Engineer: This site mixes greasy aromatic rings with hydroxyls and charged groups, so a binder has to cover the former without stranding the latter. The target is a DUF1214 domain-containing protein from Alphaproteobacteria, and the binder is an 84-residue helical minibinder.

Target sequence: MGGLGALPLDEATYLRSGGEKGVPFDGRRKWRMHFPPGGDLPCDAFWSLSMYEPTPLGEFFFVRNELDRFAIGDRSPGLRRNADGSLDIWIGADNPGPDRGANWLPAPPGPFHLFPCAYLPRIDQLEGRMPVPHPGTYDD

Starting binder: PSKEAIEKVLQFFENPKIYRQVVADIRMKLDMARKGNPNMSDEEIIEQVADFEVSEFRGVFDDDDLAGLREIIIAELREYIASQ

A model of the two together, with the target as the first chain:
């Protein structure tokens, strides 16, 4: 098992299989990933969430978009946190509007996978698990 | 990229834990990209992995320093391929 981006199979399947109620991850839908206050990935440096498009041969992570944004994380310029300290990441093929743009991780207009990564992870506190919020669909 | 940008990035990677994490991550991404894109040349794959990895560091480095990071990643990936 290689690299800092590798996750336990259950967590990787969770991020690949979709949101609540078995809805598959598809960028044609609007998705919200909600980090509660203090709920960022536990790390001493920084964390990121990367966008992958599955292909028949594997993963392809060059999802072109108007922002050239392939990942978003706690250090992303202009990232906005809610007044209660929580954080919303908006995921989808369509721009979620100007108030959400800094928190938008663009997706393809089709299936996608998410790959969370923590730099200098606090593994001794995790017992080998990364606590990643499960994205859910939303409607405006 | 400027010599100063490259020096700033190298200074950031003086932390051996961060360096090892990033090297492992970019090598894994390269291996994934080669498997998923068997007809793409090694140079094309290296440049795309570098662009992808640089995106993870926005806000950690400014734009000039990101150009330096890109060059360091490309060099590391070229050495990785040469060692295989």
């Amino acid at each position: 098992m290689g690299g800092l981006g590798a996750l336990p199979l259950d967590e990787a399947t969770y991020l690949r299989s979709g949101g609540e109620k078995g809805v598959p991850f598809d960028g044609r839908r609007k998705w919200r990933m909600h980090f509660p206050p203090g709920g960022d990935l536990p790390c001493d440096a920084f964390w990121s969430l990367s966008m992958y498009e599955p292909t028949p041969l594997g993963e392809f992570f060059f999802v072109r978009n108007e922002l050239d944004r392939f990942a978003i994380g706690d250090r992303s310029p202009g990232l906005r946190r809610n007044a209660d300290g929580s954080l919303d990441i908006w995921i989808g093929a369509d721009n979620p509007g100007p108030d959400r743009g800094a928190n938008w991780l663009p997706a393809p207009p089709g299936p996608f996978h998410l790959f969370p990564c923590a730099y200098l992870p606090r593994i001794d506190q995790l017992e080998g698990r990364m606590p990643v919020p499960h994205p859910g669909t939303y409607d405006d | 990229p400027s010599k100063e940008a490259i020096e700033k990035v190298l200074q950031f990677f003086e932390n051996p834990k961060i360096y090892r994490q990033v090297v492992a991550d970019i090598r894994m991404k390269l291996d994934m990209a080669r498997k998923g894109n068997p007809n793409m040349s090694d140079e094309e794959i290296i440049e795309q992995v570098a662009d992808f990895e640089v995106s993870e560091f926005r806000g950690v480095f400014d734009d000039d320093d990101l150009a330096g990071l890109r060059e360091i990643i490309i060099a590391e990936l070229r050495e990785y391929i040469a060692s295989q």

Analyst: Every structure and binding effect discussed here is computed, not measured.

Engineer: For the first trial, what's the likely effect of G36F?

Analyst: Likely a loss in binding. The binder's G36, in helix 2, only grazes target T55 and L57. Phenylalanine reaches target L57, G58 and E59, but the position may need glycine's small size or backbone freedom more than extra contact.

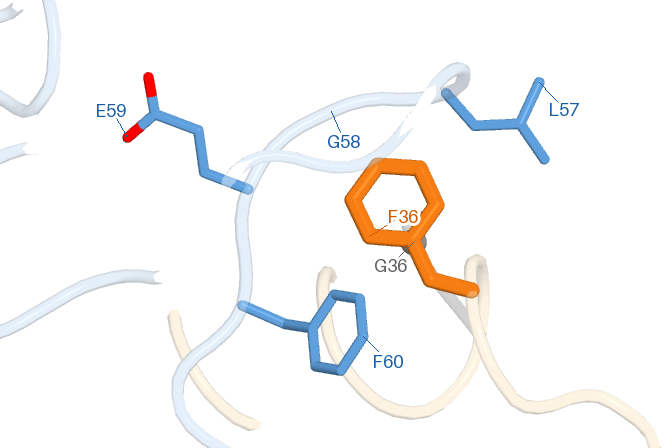
G36F beside target L57, G58, E59 and F60, with the old side chain gray, the new one orange and the target's residues blue. Only one of the repeated predictions is pictured each time, with dashes for its possible hydrogen bonds; a bond that most other predictions lack is treated as absent in the text.

Engineer: Would ordering Q21E, V22I and D25E together give me a better binder?

Analyst: No, a worse one is predicted. In helix 2, I22 and E25 both gain packing against target L4. However, Q21's hydrogen bonds to the backbone of target A118 and L120 give way to one from E21 to target G3. Glutamate lacks glutamine's amide donor, which may matter, though no substitution is isolated.

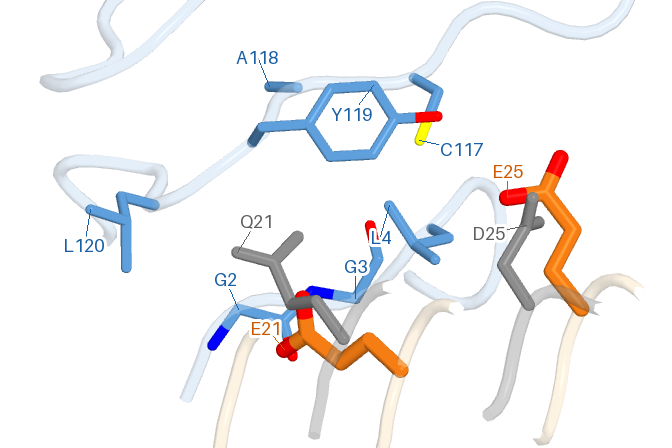
Q21E and D25E near target G3, L4, A118, Y119 and L120.

Engineer: Would A33L, F52N and A82K make the binder better?

Analyst: Probably not; it looks worse. The binder's F52, in helix 3, lies against target S50, Y52, F62 and F70, and asparagine keeps only the last two. L33 adds contact with target F61 and F62, while K82 stays off the interface. Losing the ring is one plausible cost.

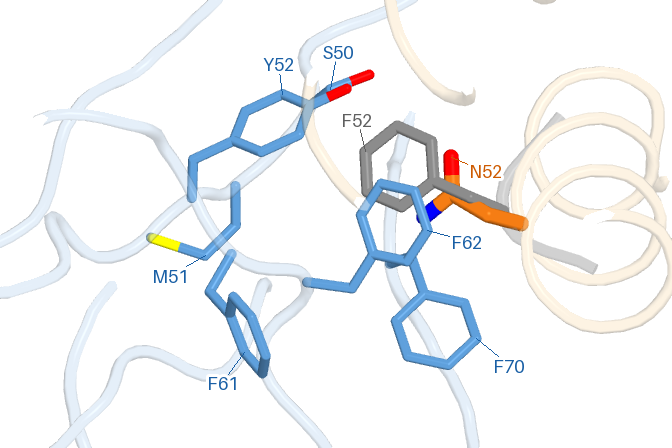
F52N among target S50, Y52, F62 and F70.

Engineer: How would K35R change the interaction with the target?

Analyst: It likely wouldn't change it. Both side chains are positive, and both merely brush target L57 from helix 2. The starting binder remains the working design.

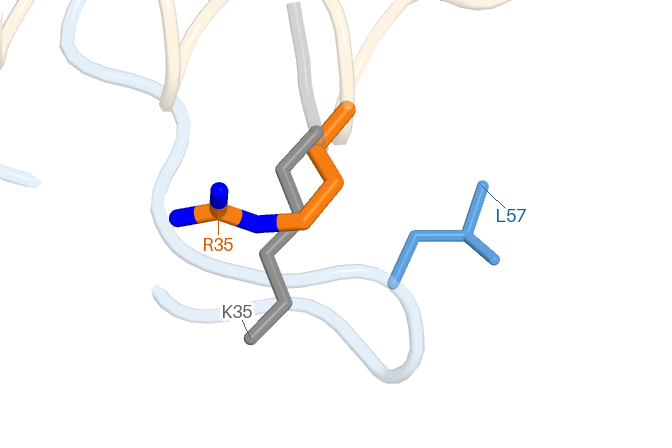
K35R next to target L57.

Engineer: Would you expect D25E, F57L and G59T to help the binder engage?

Analyst: No, they should hinder it severely. Beforehand, binder F57 rests on target F46 and Y119, D25 skims target L4, G5 and Y119, and the loop residue G59 skims target R75 and P77. The variant has no reliable modelled placement, so contacts cannot assign blame.

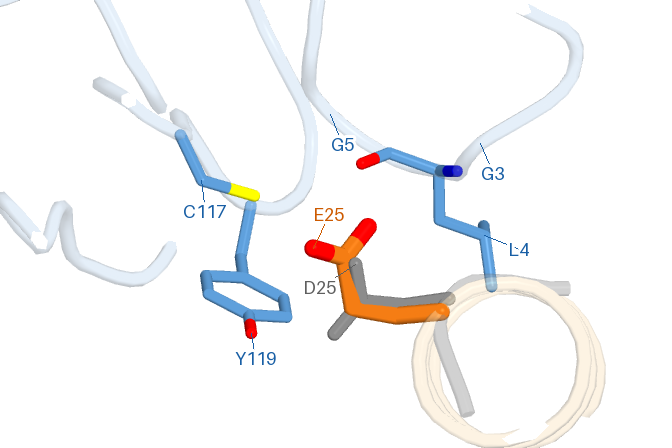
D25E with target L4, G5 and Y119.

Engineer: Do K17L, A24N and D25Q give better affinity than the working design has?

Analyst: No, predicted affinity is about equal. Along helix 2, L17 settles against target L120, N24 grazes target M1 and G2, and Q25 hydrogen-bonds to target Y119. Binder V22 loses its contact with that tyrosine, so gains and losses may cancel.

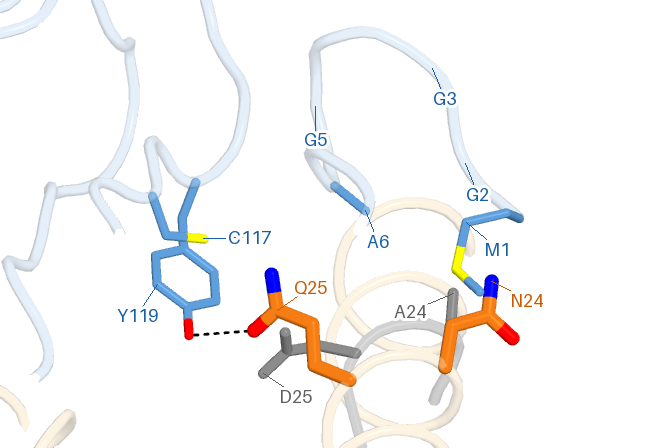
D25Q and A24N near target M1, G2 and Y119.

Engineer: What's the likely effect of Q48M?

Analyst: Likely no real change. Binder Q48, in helix 3, touches target F62, and methionine adds target F61. A flexible nonpolar chain suits those rings, but brings no evident benefit.

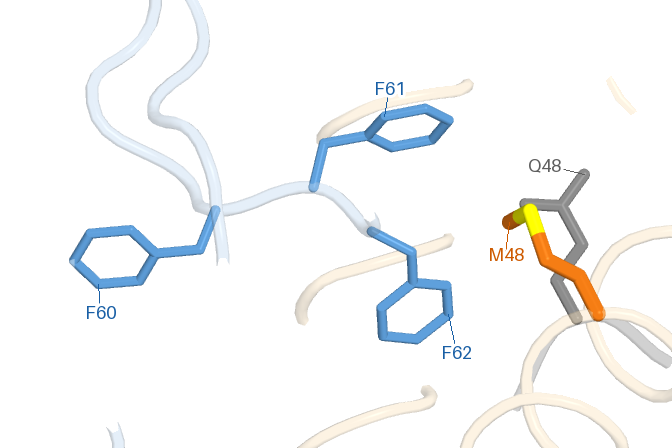
Q48M against target F61 and F62.

Engineer: Would ordering Q21Y, G36I and R58I get me a better binder?

Analyst: No, the prediction is a worse one. Y21 lies against target G5, A6, C117 and Y119 but forfeits glutamine's backbone hydrogen bonds. I36 meets target T55 and F61, and I58 meets target P77, while binder F52 slips off target S50 and Y52. Positions 21 and 36 are both suspects again.

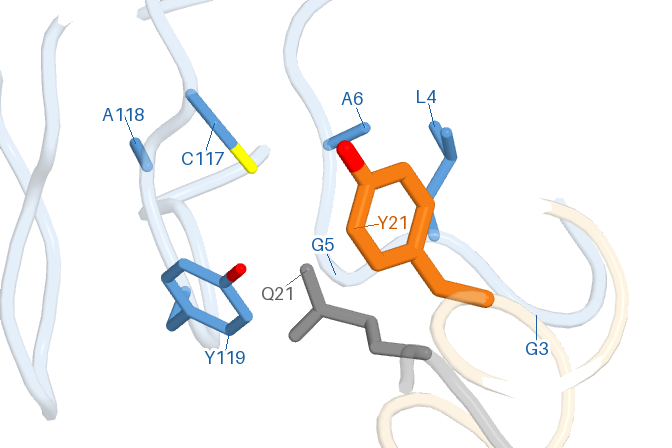
Q21Y near target G5, A6, C117 and Y119.

Engineer: Would F57Y make the binder better?

Analyst: Probably not; it looks worse. At this helix 3 position, tyrosine keeps target F46 but loses target Y119. Binder V22 also leaves Y119, and binder E56 no longer packs against target S48. I infer that the added hydroxyl is awkward in this snug, largely nonpolar spot.

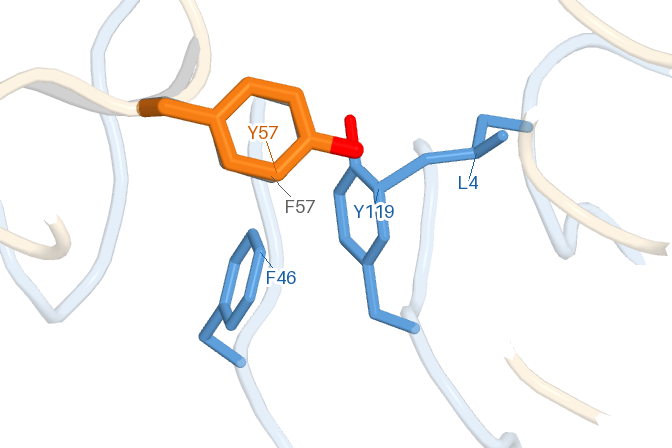
F57Y with target L4, F46 and Y119.

Engineer: How would K35R, F52H and I72F change the interaction?

Analyst: They are predicted to strengthen it, and all three enter the working design. H52 retains target Y52 and F70, drops target S50 and F62, and hydrogen-bonds to the backbone of target M51. Binder E56 gains target A71. R35 still just brushes target L57, and F72, in helix 4, makes no lasting target contact. Histidine offers both a ring and polarity, which may suit this patch, but its share cannot be separated from the others'.

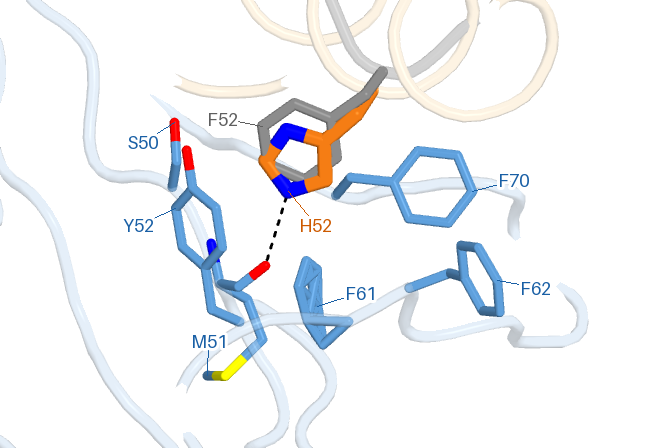
F52H among target M51, Y52, F62 and F70.

Engineer: Would you expect G36W to help engagement?

Analyst: No, it should hinder it. In the working design, G36's backbone hydrogen-bonds to target T55. Tryptophan trades that for a backbone bond to target E59 and packing along target G58 to F60. Binder P38 loses target L57, and H52 loses its bond to target M51. Bulk here seems to displace the neighbours.

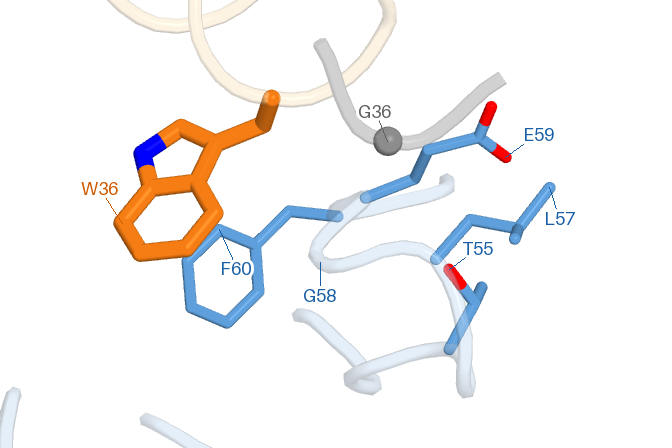
G36W beside target T55, G58, E59 and F60.

Engineer: Do G36Y, S55E and E56F give better affinity?

Analyst: No, far poorer predicted affinity, with no trustworthy bound arrangement. In helix 3 of the working design, S55 hydrogen-bonds to the backbone of target F70 and A71, and E56 to target S48, S50 and Y119. Phenylalanine's ring cannot replace that network. This is a plausible cause, though positions 36 and 55 change too.

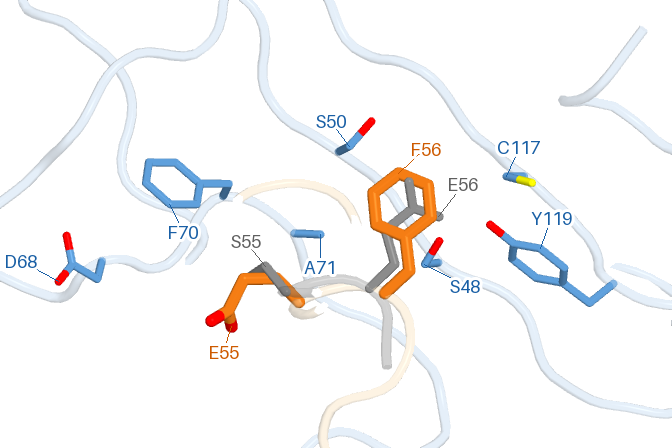
E56F and S55E near target S48, S50, F70, A71 and Y119.

Engineer: What's the likely effect of F57L alone?

Analyst: Likely a gain in binding, so it joins the working design. Leucine keeps target F46 and releases target Y119, which now hydrogen-bonds to binder D25. Binder M40 gains target F61 and binder R58 gains target P77, although H52 loses target M51 and Y52, and S55 its bond to target A71. Tyrosine also released Y119 and fared worse, so leucine's smaller nonpolar shape may be what counts. The earlier failed trio concealed a substitution that helps in this background.

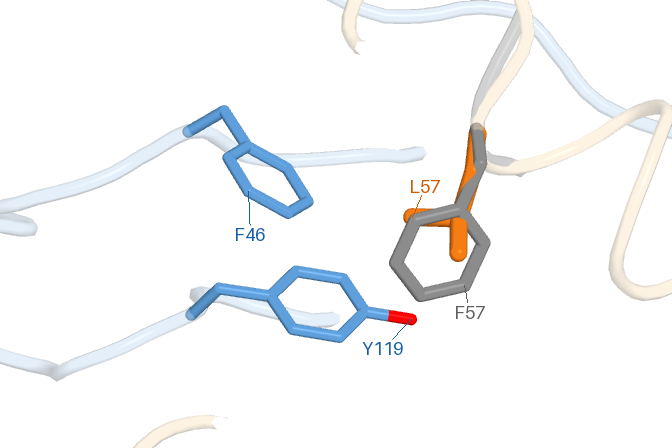
F57L with target F46 and Y119.

Engineer: Would ordering A33G, Q48R and I81V give me a better binder than I have now?

Analyst: No, it is expected to be worse. Glycine removes most of binder A33's contact with target F61, and binder N37 and M40 lose that ring too, though V49 gains it. D25's bond to target Y119 disappears. R48 keeps glutamine's contacts, and V81 is off the interface. Weaker coverage of F61 may contribute.

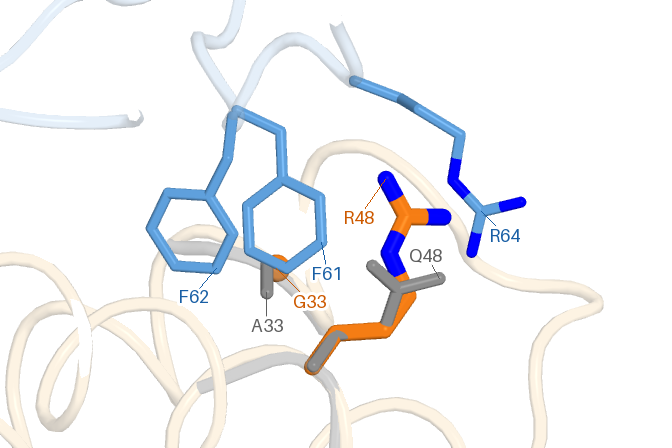
Q48R and A33G near target F61, F62 and R64.

Engineer: Would Q48R by itself make the binder better?

Analyst: Probably not; it looks worse even alone. Both residues lie against target F61 and F62, so contacts don't explain it. Positive charge near target R64 might, which fits neutral methionine being tolerated.

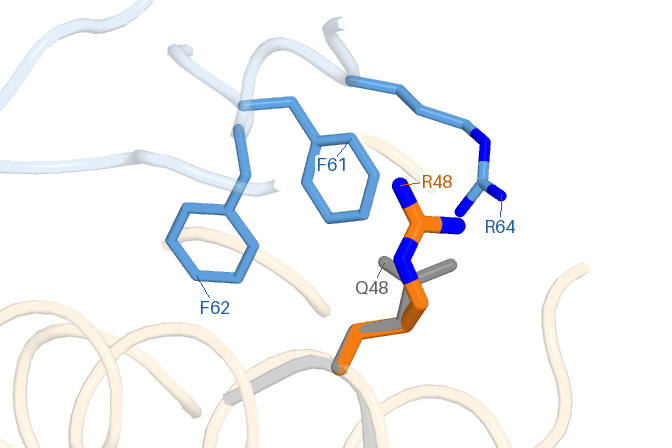
Q48R with target F61, F62 and R64.

Engineer: How would D25N change the interaction?

Analyst: It is predicted to weaken it. Asparagine keeps the hydrogen bond to target Y119 and adds packing and a bond to target Y14. Charged aspartate may be the better acceptor in this background, but the contacts leave the loss unexplained.

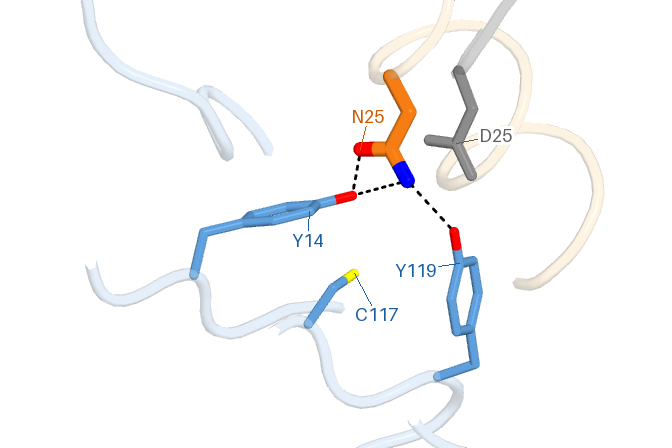
D25N near target Y14 and Y119.

Engineer: Which design comes out best, and what does this target want?

Analyst: The best carries K35R, F52H, F57L and I72F. It is predicted to bind far better than the start, with a confidently modelled interface.

Final binder: PSKEAIEKVLQFFENPKIYRQVVADIRMKLDMARRGNPNMSDEEIIEQVADHEVSELRGVFDDDDLAGLREFIIAELREYIASQ

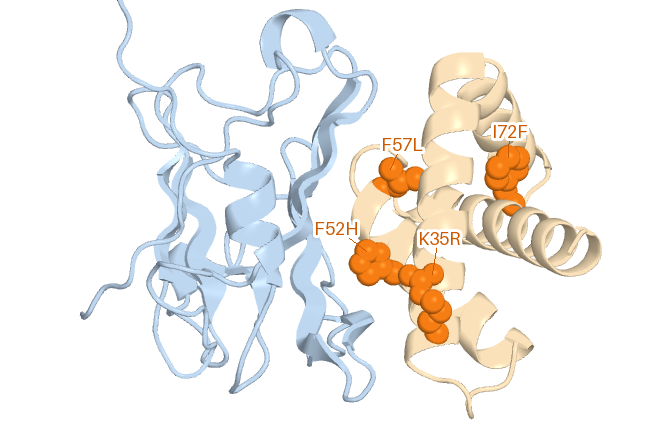
The whole final complex, with the target pale blue, the binder pale orange and side chains that differ from the start as orange spheres.

Analyst: The predictions favor well-placed polar groups amid modest nonpolar packing. Keep binder Q21 bonding to the backbone of target A118 and L120, S55 to the backbone of target F70, D25 to target Y119, and E56 to target S48 and Y119. Binder R35 and D51 form salt bridges with target E59 and R64, respectively.

For packing, they favor leucine at binder 57 against target F46, a small residue like A33 against target F61, and a neutral chain at 48 against target F61 and F62. Histidine at 52 fits against target F62 and F70, though it is never tested alone. Avoid bulk at binder 36, arginine at 48, tyrosine at 57 and asparagine at 25, and don't assume that more contacts mean tighter predicted binding.